# Minibinder design against a DUF3363 domain-containing protein

The target is a DUF3363 domain-containing protein from Hyphomicrobiales.

Target sequence: MPKDLPERLERTEIDRVGRQMAAVRGLSYTPSKPGEYVSGSLKDGINLASGRFAMLDDGIGFQLVPWQAALDLRIGQHISGVVRDGGGVDWSFARKPGLGL

Starting binder: SEIDLFKSALKKANLTAKFPTAKEFEKEAEKILNDAKKNGESKKKIKKKLNKSADKAKKDLSKEKGASPTDADNFTIIASALIIPQ

The predicted pose of the binder on its target:
Amino acid sequence: MPKDLPERLERTEIDRVGRQMAAVRGLSYTPSKPGEYVSGSLKDGINLASGRFAMLDDGIGFQLVPWQAALDLRIGQHISGVVRDGGGVDWSFARKPGLGL
Amino acid sequence: SEIDLFKSALKKANLTAKFPTAKEFEKEAEKILNDAKKNGESKKKIKKKLNKSADKAKKDLSKEKGASPTDADNFTIIASALIIPQ
């Protein structure tokens, strides 16, 4: 099997799931493409036989990305990052430098 | 209506006809939503009740006789879609 086949199958599966969820609720689904920015309120994951996916709610619609361990304690937080070619996300968790008085 | 789309999705995936667990969840989710509308419950409270019910149903369905991994995934997708905030 080509080495990148699992990554392509995972992206295809994420998009299938996202479109199916959108159709069930009449919601707007936005694909998560490599190199693009994703952001939103992190919801609990969706556990499927193919893997766990994180759901980001941006108030307009939603996006799906693969679950990553860094997300385990951030459910309910607004998070953002850039999608990697391999399917994961480089998360930039919200921090405010110099927040002291 | 989101209830109608949700019920239609379960029917199209053949879940409510084949699995009592899916039919029971359909009825419970509808009751939760109807009671919440009648009582003016917050979206947070509604989602908590729906999540609890859906989590139990996902586990029960995955163990139900005749439920394939595809059936379990389709149920999870449909149930999760019902719970997404708008």

All structures here are predictions, and each effect on binding is computed from them rather than measured.

## Round 1: L5->G

The binder replacement L5->G is favored by the calculation. In binder helix 1, leucine rests against target V24, which glycine only grazes. Losing contact does not itself explain a gain, though a smaller residue may let the helix settle more comfortably. This design becomes the parent, the best so far, on which the next round builds.

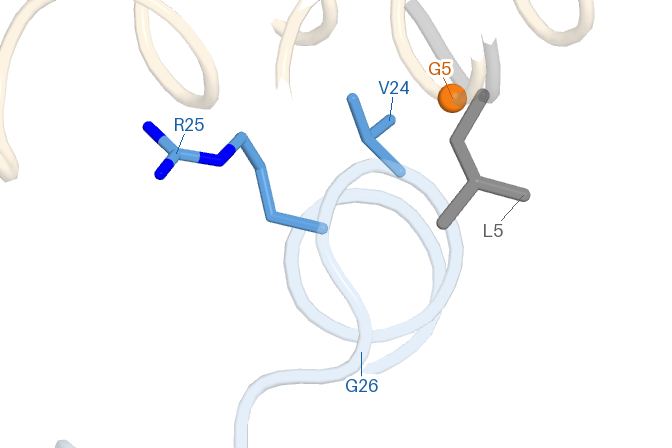
L5->G near target V24, R25 and G26, with the old side chain gray, the new one orange and target residues blue. In every panel, a dashed line is a polar contact in that particular model; a bond that most other predictions lack is treated as absent in the text.

## Round 2: G5->I, K47->W, L82->E

With G5->I, K47->W and L82->E, the binder is far inferior by the score. In the parent, G5 grazes target V24, K47 in helix 3 has no lasting target contact, and the backbone of L82 in helix 4 hydrogen-bonds to target R25. The variant cannot be placed reliably, so the cause is unresolved and the parent stays.

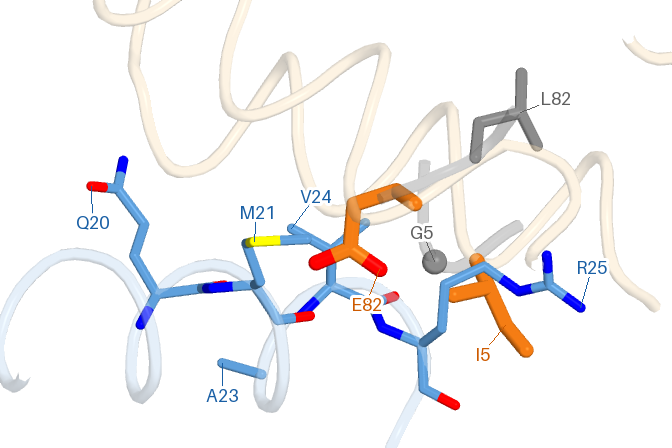
L82->E and G5->I overlaid on the parent's pose, near target M21, V24 and R25.

## Round 3: F6->L, D73->E, S80->E

Combining F6->L, D73->E and S80->E gives a much poorer predicted binder, which is dropped. F6 in helix 1 originally brushes target V24. In helix 4, D73 lies against target L48 and A49 and hydrogen-bonds to the A49 backbone, while S80 meets target I46. No dependable complex emerges. Glutamate may bring charge too near target E13 from position 73, or against nonpolar I46 from position 80.

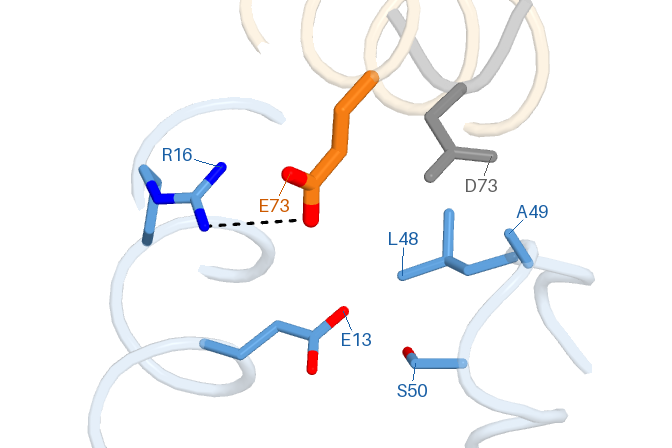
D73->E beside target E13, L48, A49 and S50.

## Round 4: L82->Q

On its own, L82->Q is strongly disfavored by the calculation, and the parent is kept. The binding mode becomes uncertain. L82 bonds to target R25 through its backbone, which glutamine could also do, so that contact does not explain the loss. The leucine may instead support the binder's own fold.

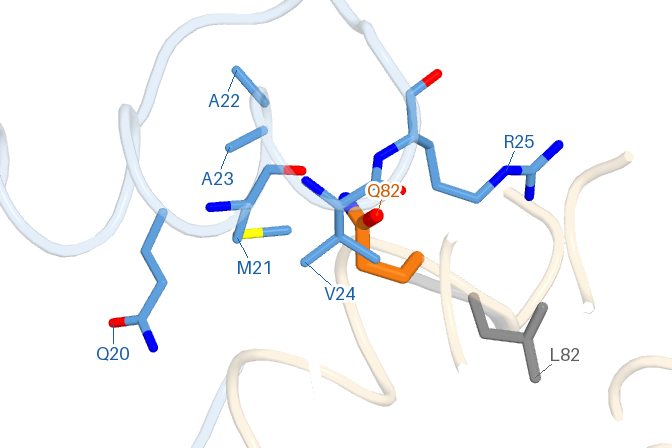
L82->Q superimposed on the parent's pose, near target V24 and R25.

## Round 5: I84->L, P85->F

Predicted affinity is higher with I84->L and P85->F, and both carry forward. At the end of helix 4, position 84 keeps its contact with target M55 and trades target K43 for I46. P85 only skims target R25 and L27, whereas F85 lies against target L27, M55 and F62 and makes a backbone hydrogen bond to R25. An aromatic ring plausibly suits this hydrophobic patch, though the two replacements are not tested separately.

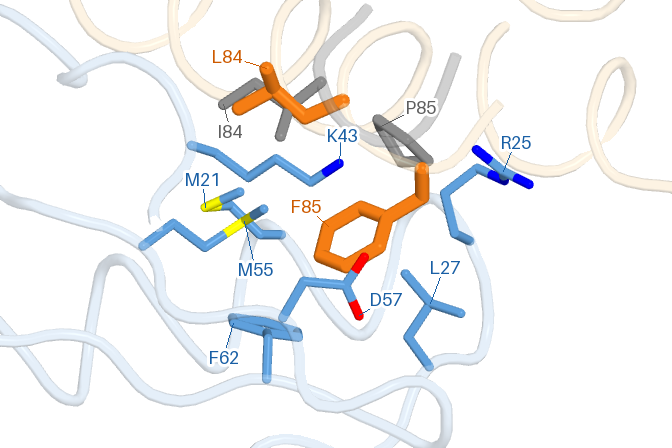
P85->F and I84->L among target R25, L27, K43, M55 and F62.

## Round 6: A9->I, T76->V, A79->V

Together, A9->I, T76->V and A79->V are predicted to destabilize the complex greatly, and none is kept. In helix 1, I9 meets target V24 more fully than alanine does. In helix 4, position 76 retains target L48, and position 79 has no regular target contact either way. These contacts leave the large drop unexplained.

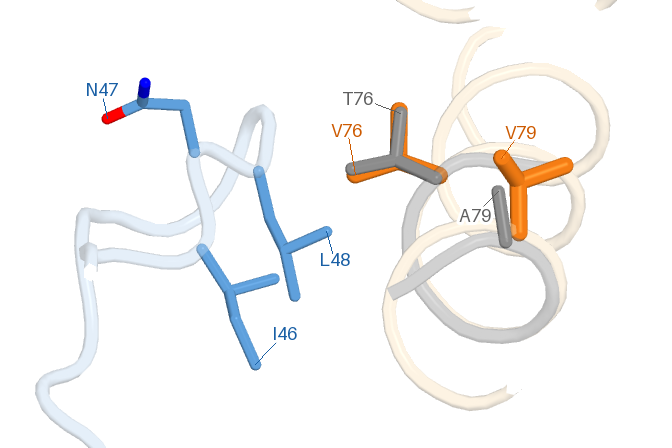
T76->V and A79->V near target I46, N47 and L48.

## Round 7: T76->V, L82->M

The pair T76->V and L82->M leaves predicted affinity about level, so the parent stands. Valine sits against target L48 as threonine does, and M82 preserves the backbone hydrogen bond to target R25. Methionine's tolerance, unlike glutamine's, suggests that position 82 needs a nonpolar side chain. The result also points toward A9->I or A79->V as the trouble in round 6.

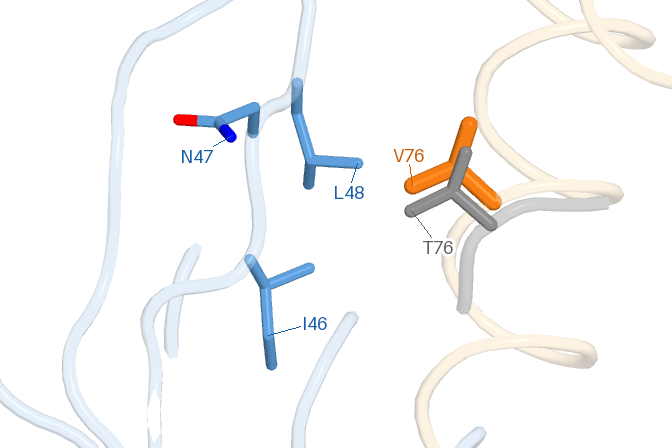
T76->V next to target I46, N47 and L48.

## Round 8: I78->Q, L82->Y

The variant carrying I78->Q and L82->Y is a far poorer predicted binder and is set aside. The parent's I78, in helix 4, leans on target V24, and its L82 backbone bonds to target R25. The new complex is too uncertain to interpret. Both replacements add polar groups at aliphatic positions, and either could be responsible.

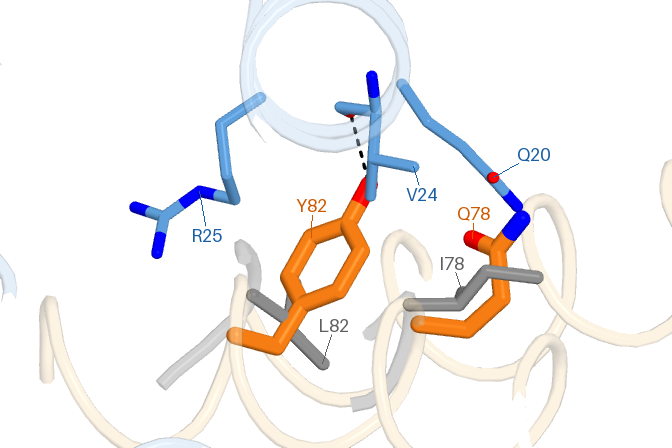
L82->Y and I78->Q near target Q20, V24 and R25.

## Round 9: D73->N, A81->I

The calculation heavily disfavors D73->N with A81->I, leaving the parent in place. A81 in helix 4 nestles against target M21 and V24, with a backbone hydrogen bond to target R25, while D73 bonds to the target A49 backbone. No reliable arrangement is found for the variant. Isoleucine may be too large for alanine's space, although the lost charge at 73 could also matter.

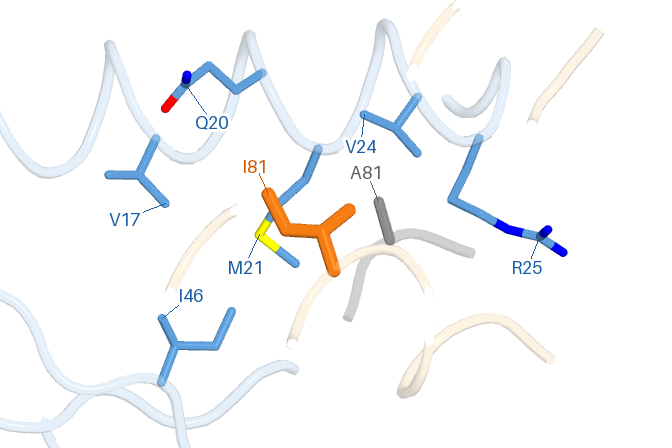
A81->I facing target M21, V24 and R25.

## Round 10: G5->I, F6->Y, L82->Y

Predicted affinity is much lower with G5->I, F6->Y and L82->Y, so all are discarded. G5 and F6 lightly touch target V24 in the parent, and L82 bonds to target R25, but the variant's placement is unresolved. Every variant so far with a polar group at 82 has fared similarly, so the helix 1 replacements need not be the cause.

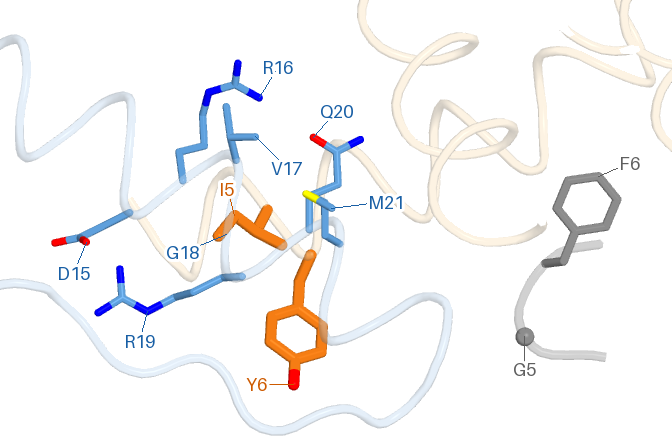
G5->I and F6->Y laid over the parent's pose, with target residues D15 through M21.

## Round 11: A9->E, S62->K, S80->T

The set A9->E, S62->K and S80->T is predicted to stabilize the complex and gives the new parent. E9 reaches target A23 and V24, where alanine only grazes V24. T80 makes firmer contact with target I46, plausibly through its added methyl group. Position 62 in helix 3 has no lasting target contact before or after.

Elsewhere, binder D73 gains a hydrogen bond to the target S50 backbone, binder N74 gains one to target R16, and binder I78 meets target Q20. Binder K47 also no longer lies near the like charge of target K43. The benefit cannot be assigned to any one replacement.

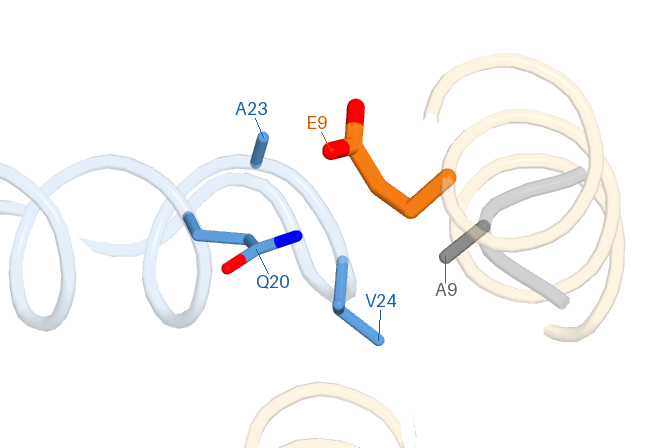
A9->E alongside target Q20, A23 and V24.

## Round 12: A81->F

The single replacement A81->F is far inferior by the score and is not kept. Alanine fits against target M21 and V24, whereas phenylalanine yields no trustworthy pose. The ring probably crowds the target helix, suggesting that size matters more here than added hydrophobic surface.

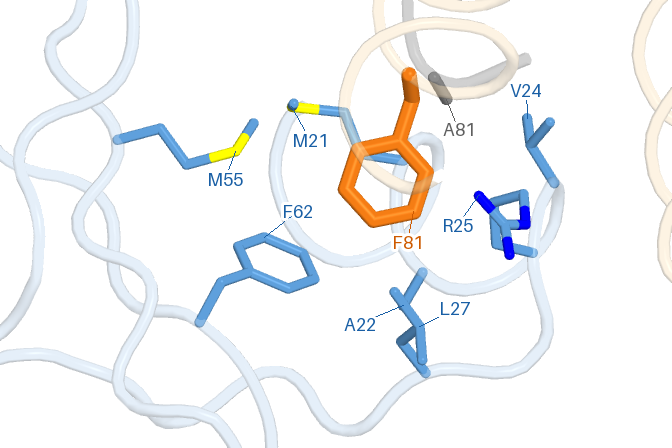
A81->F amid target M21, V24, R25 and L27.

## Round 13: I78->L, A81->V

With I78->L and A81->V, predicted affinity is far lower, and the parent remains. I78 originally contacts target Q20 and V24, and A81 contacts target M21 and V24. The variant has no well-defined placement. Even valine may be too bulky at 81, though the reshaped side chain at 78 could contribute.

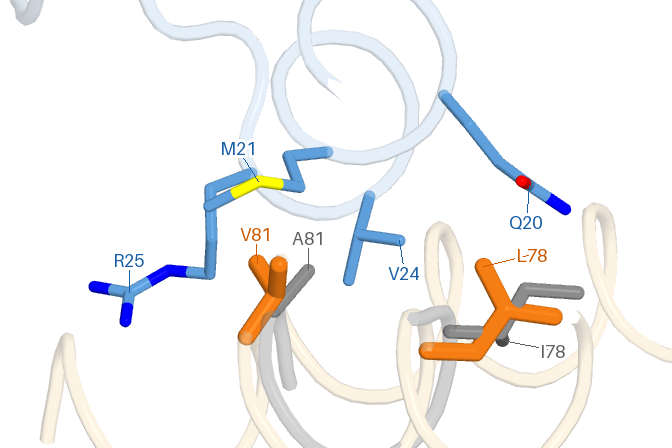
A81->V and I78->L opposite target Q20, M21 and V24.

## Round 14: F6->L, D73->H, F85->A

Introducing F6->L, D73->H and F85->A makes a much poorer predicted binder, which is abandoned. In the parent, F6 brushes target V24, D73 hydrogen-bonds to target A49 and S50, and F85 covers target M21, R25, L27 and F62. The variant's contacts cannot be read reliably. Removing the ring at 85 and altering the hydrogen-bonding group at 73 are both plausible costs.

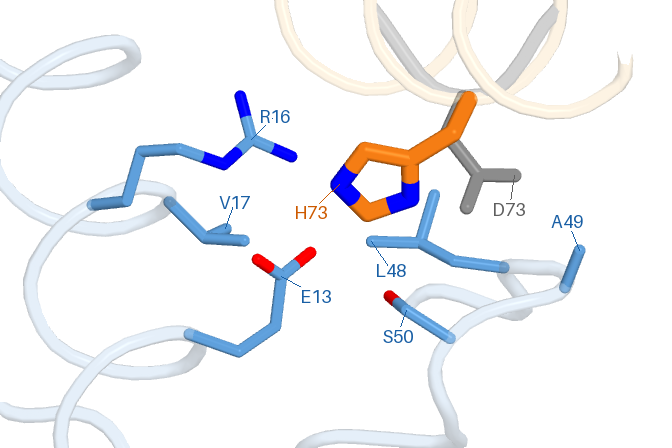
D73->H placed on the parent's pose, near target E13, L48, A49 and S50.

## Round 15: A29->V, L33->F, A81->G

The binder with A29->V, L33->F and A81->G is superior by the score and takes over as parent. Positions 29 and 33 in helix 2 make no steady contact with the target in either form, so any effect is probably through the fold. G81 only skims target M21, V24 and R25, with less contact than alanine.

Binder F6 gains a backbone-to-backbone hydrogen bond with target V24, and binder T80 reaches target M21, while the bond from binder L82 to target R25 disappears. Glycine may allow a closer fit, consistent with the losses for larger residues at 81, but its share is not isolated.

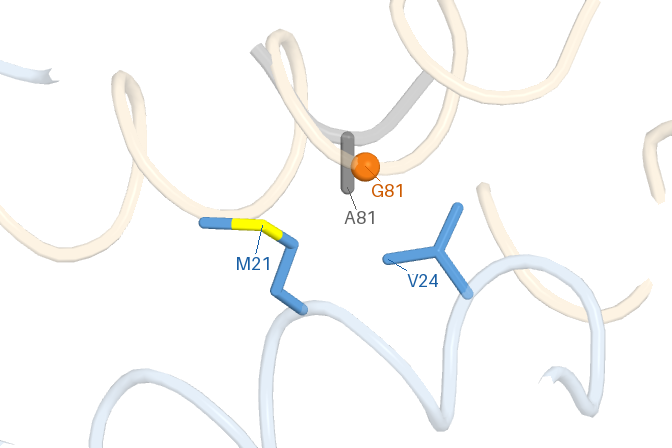
A81->G across from target M21 and V24.

## Round 16: E9->A, D73->S, L84->E

The calculation disfavors E9->A, D73->S and L84->E, and the parent is retained. A9 loses target A23 and only grazes V24. S73 gives up the hydrogen bonds to the target A49 and S50 backbone, keeping faint contact with R16 and L48. E84 still meets target M55, but a backbone hydrogen bond replaces the packing against target K43.

Binder E2 and L82 gain backbone bonds to target R25, and binder N74 bonds to target Q20, which binder I78 no longer contacts. The new bonds apparently do not offset the losses.

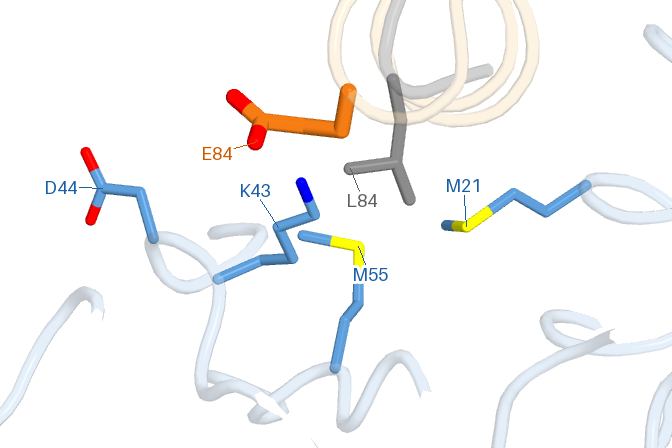
L84->E near target K43, D44 and M55.

## Round 17: E9->Q, D73->A, I78->V

A large destabilization of the complex is predicted for E9->Q, D73->A and I78->V, so none carries forward. Q9 keeps glutamate's contacts with target A23 and V24. A73 loses the bonds to target A49 and S50 and only brushes L48, while the shorter V78 holds target V24 but loses Q20. Contact with target M55 shifts from binder T80 to F85. The losses at 73 and 78 are the likelier causes.

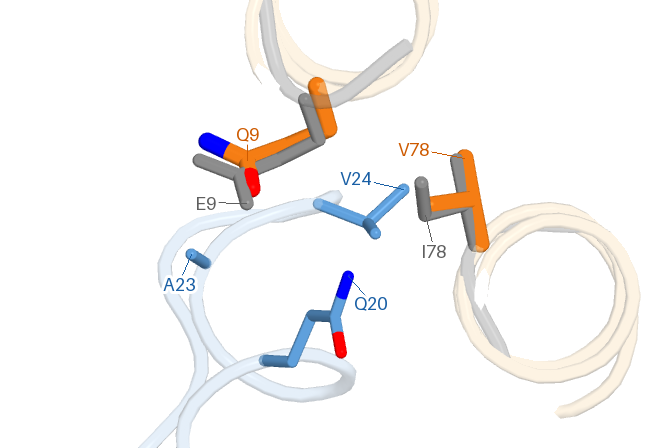
E9->Q and I78->V beside target Q20, A23 and V24.

## Round 18: I77->R, L84->R, F85->V

The combination I77->R, L84->R and F85->V is far inferior by the score and is not adopted. In the parent, I77 in helix 4 sits among target V17, Q20, M21 and L48. L84 contacts target K43 and M55, and F85 contacts target L27 and F62. No convincing complex forms in the prediction. Arginine could bury a charge at 77 or repel K43 from 84, and valine offers less surface at 85.

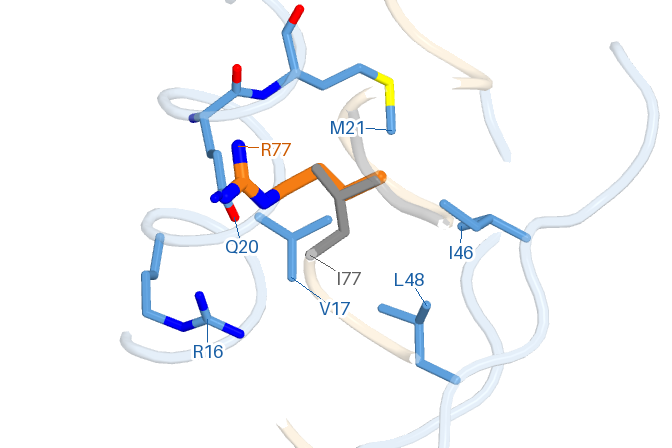
I77->R overlaid on the parent's pose, among target V17, Q20, M21 and L48.

## Final design

The best design overall comes from round 15 and also carries the replacements of rounds 1, 5 and 11. It is a far better predicted binder than the start, and its interface is modelled with confidence.

Final binder: SEIDGFKSELKKANLTAKFPTAKEFEKEVEKIFNDAKKNGESKKKIKKKLNKSADKAKKDLKKEKGASPTDADNFTIIATGLILFQ

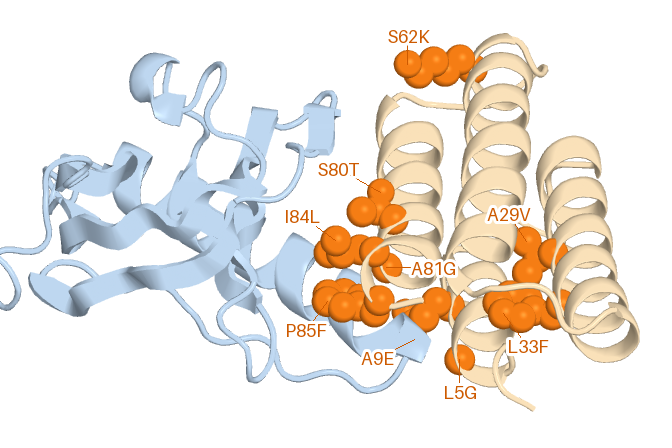
The final complex, with the target pale blue, the binder pale orange and side chains that differ from the start as orange spheres.

## What the target wants from a binder

The predictions favor a largely hydrophobic face on binder helix 4. I77 sits among target V17, Q20, M21 and L48, with I78 against target Q20 and V24. T76 and T80 cover target I46, L48, M21 and M55, and valine appears acceptable at 76. At the helix end, L84 meets target K43 and M55, and an aromatic F85 meets target L27 and F62.

Polar contacts hold the other end: binder D73 bonds to the target A49 and S50 backbone, and binder N74 to target R16. Every variant that replaces D73 is disfavored, although each carries other changes too. In helix 1, the predictions favor glycine at 5, alongside F6 against target V24 and the long side chain of E9 across target A23 and V24.

The clearest things to avoid are side chains larger than alanine at binder position 81 and polar ones at 82, where leucine or methionine is tolerated. Less certainly, the predictions argue against charged residues at 77, 80 and 84 and against shrinking I78 or F85.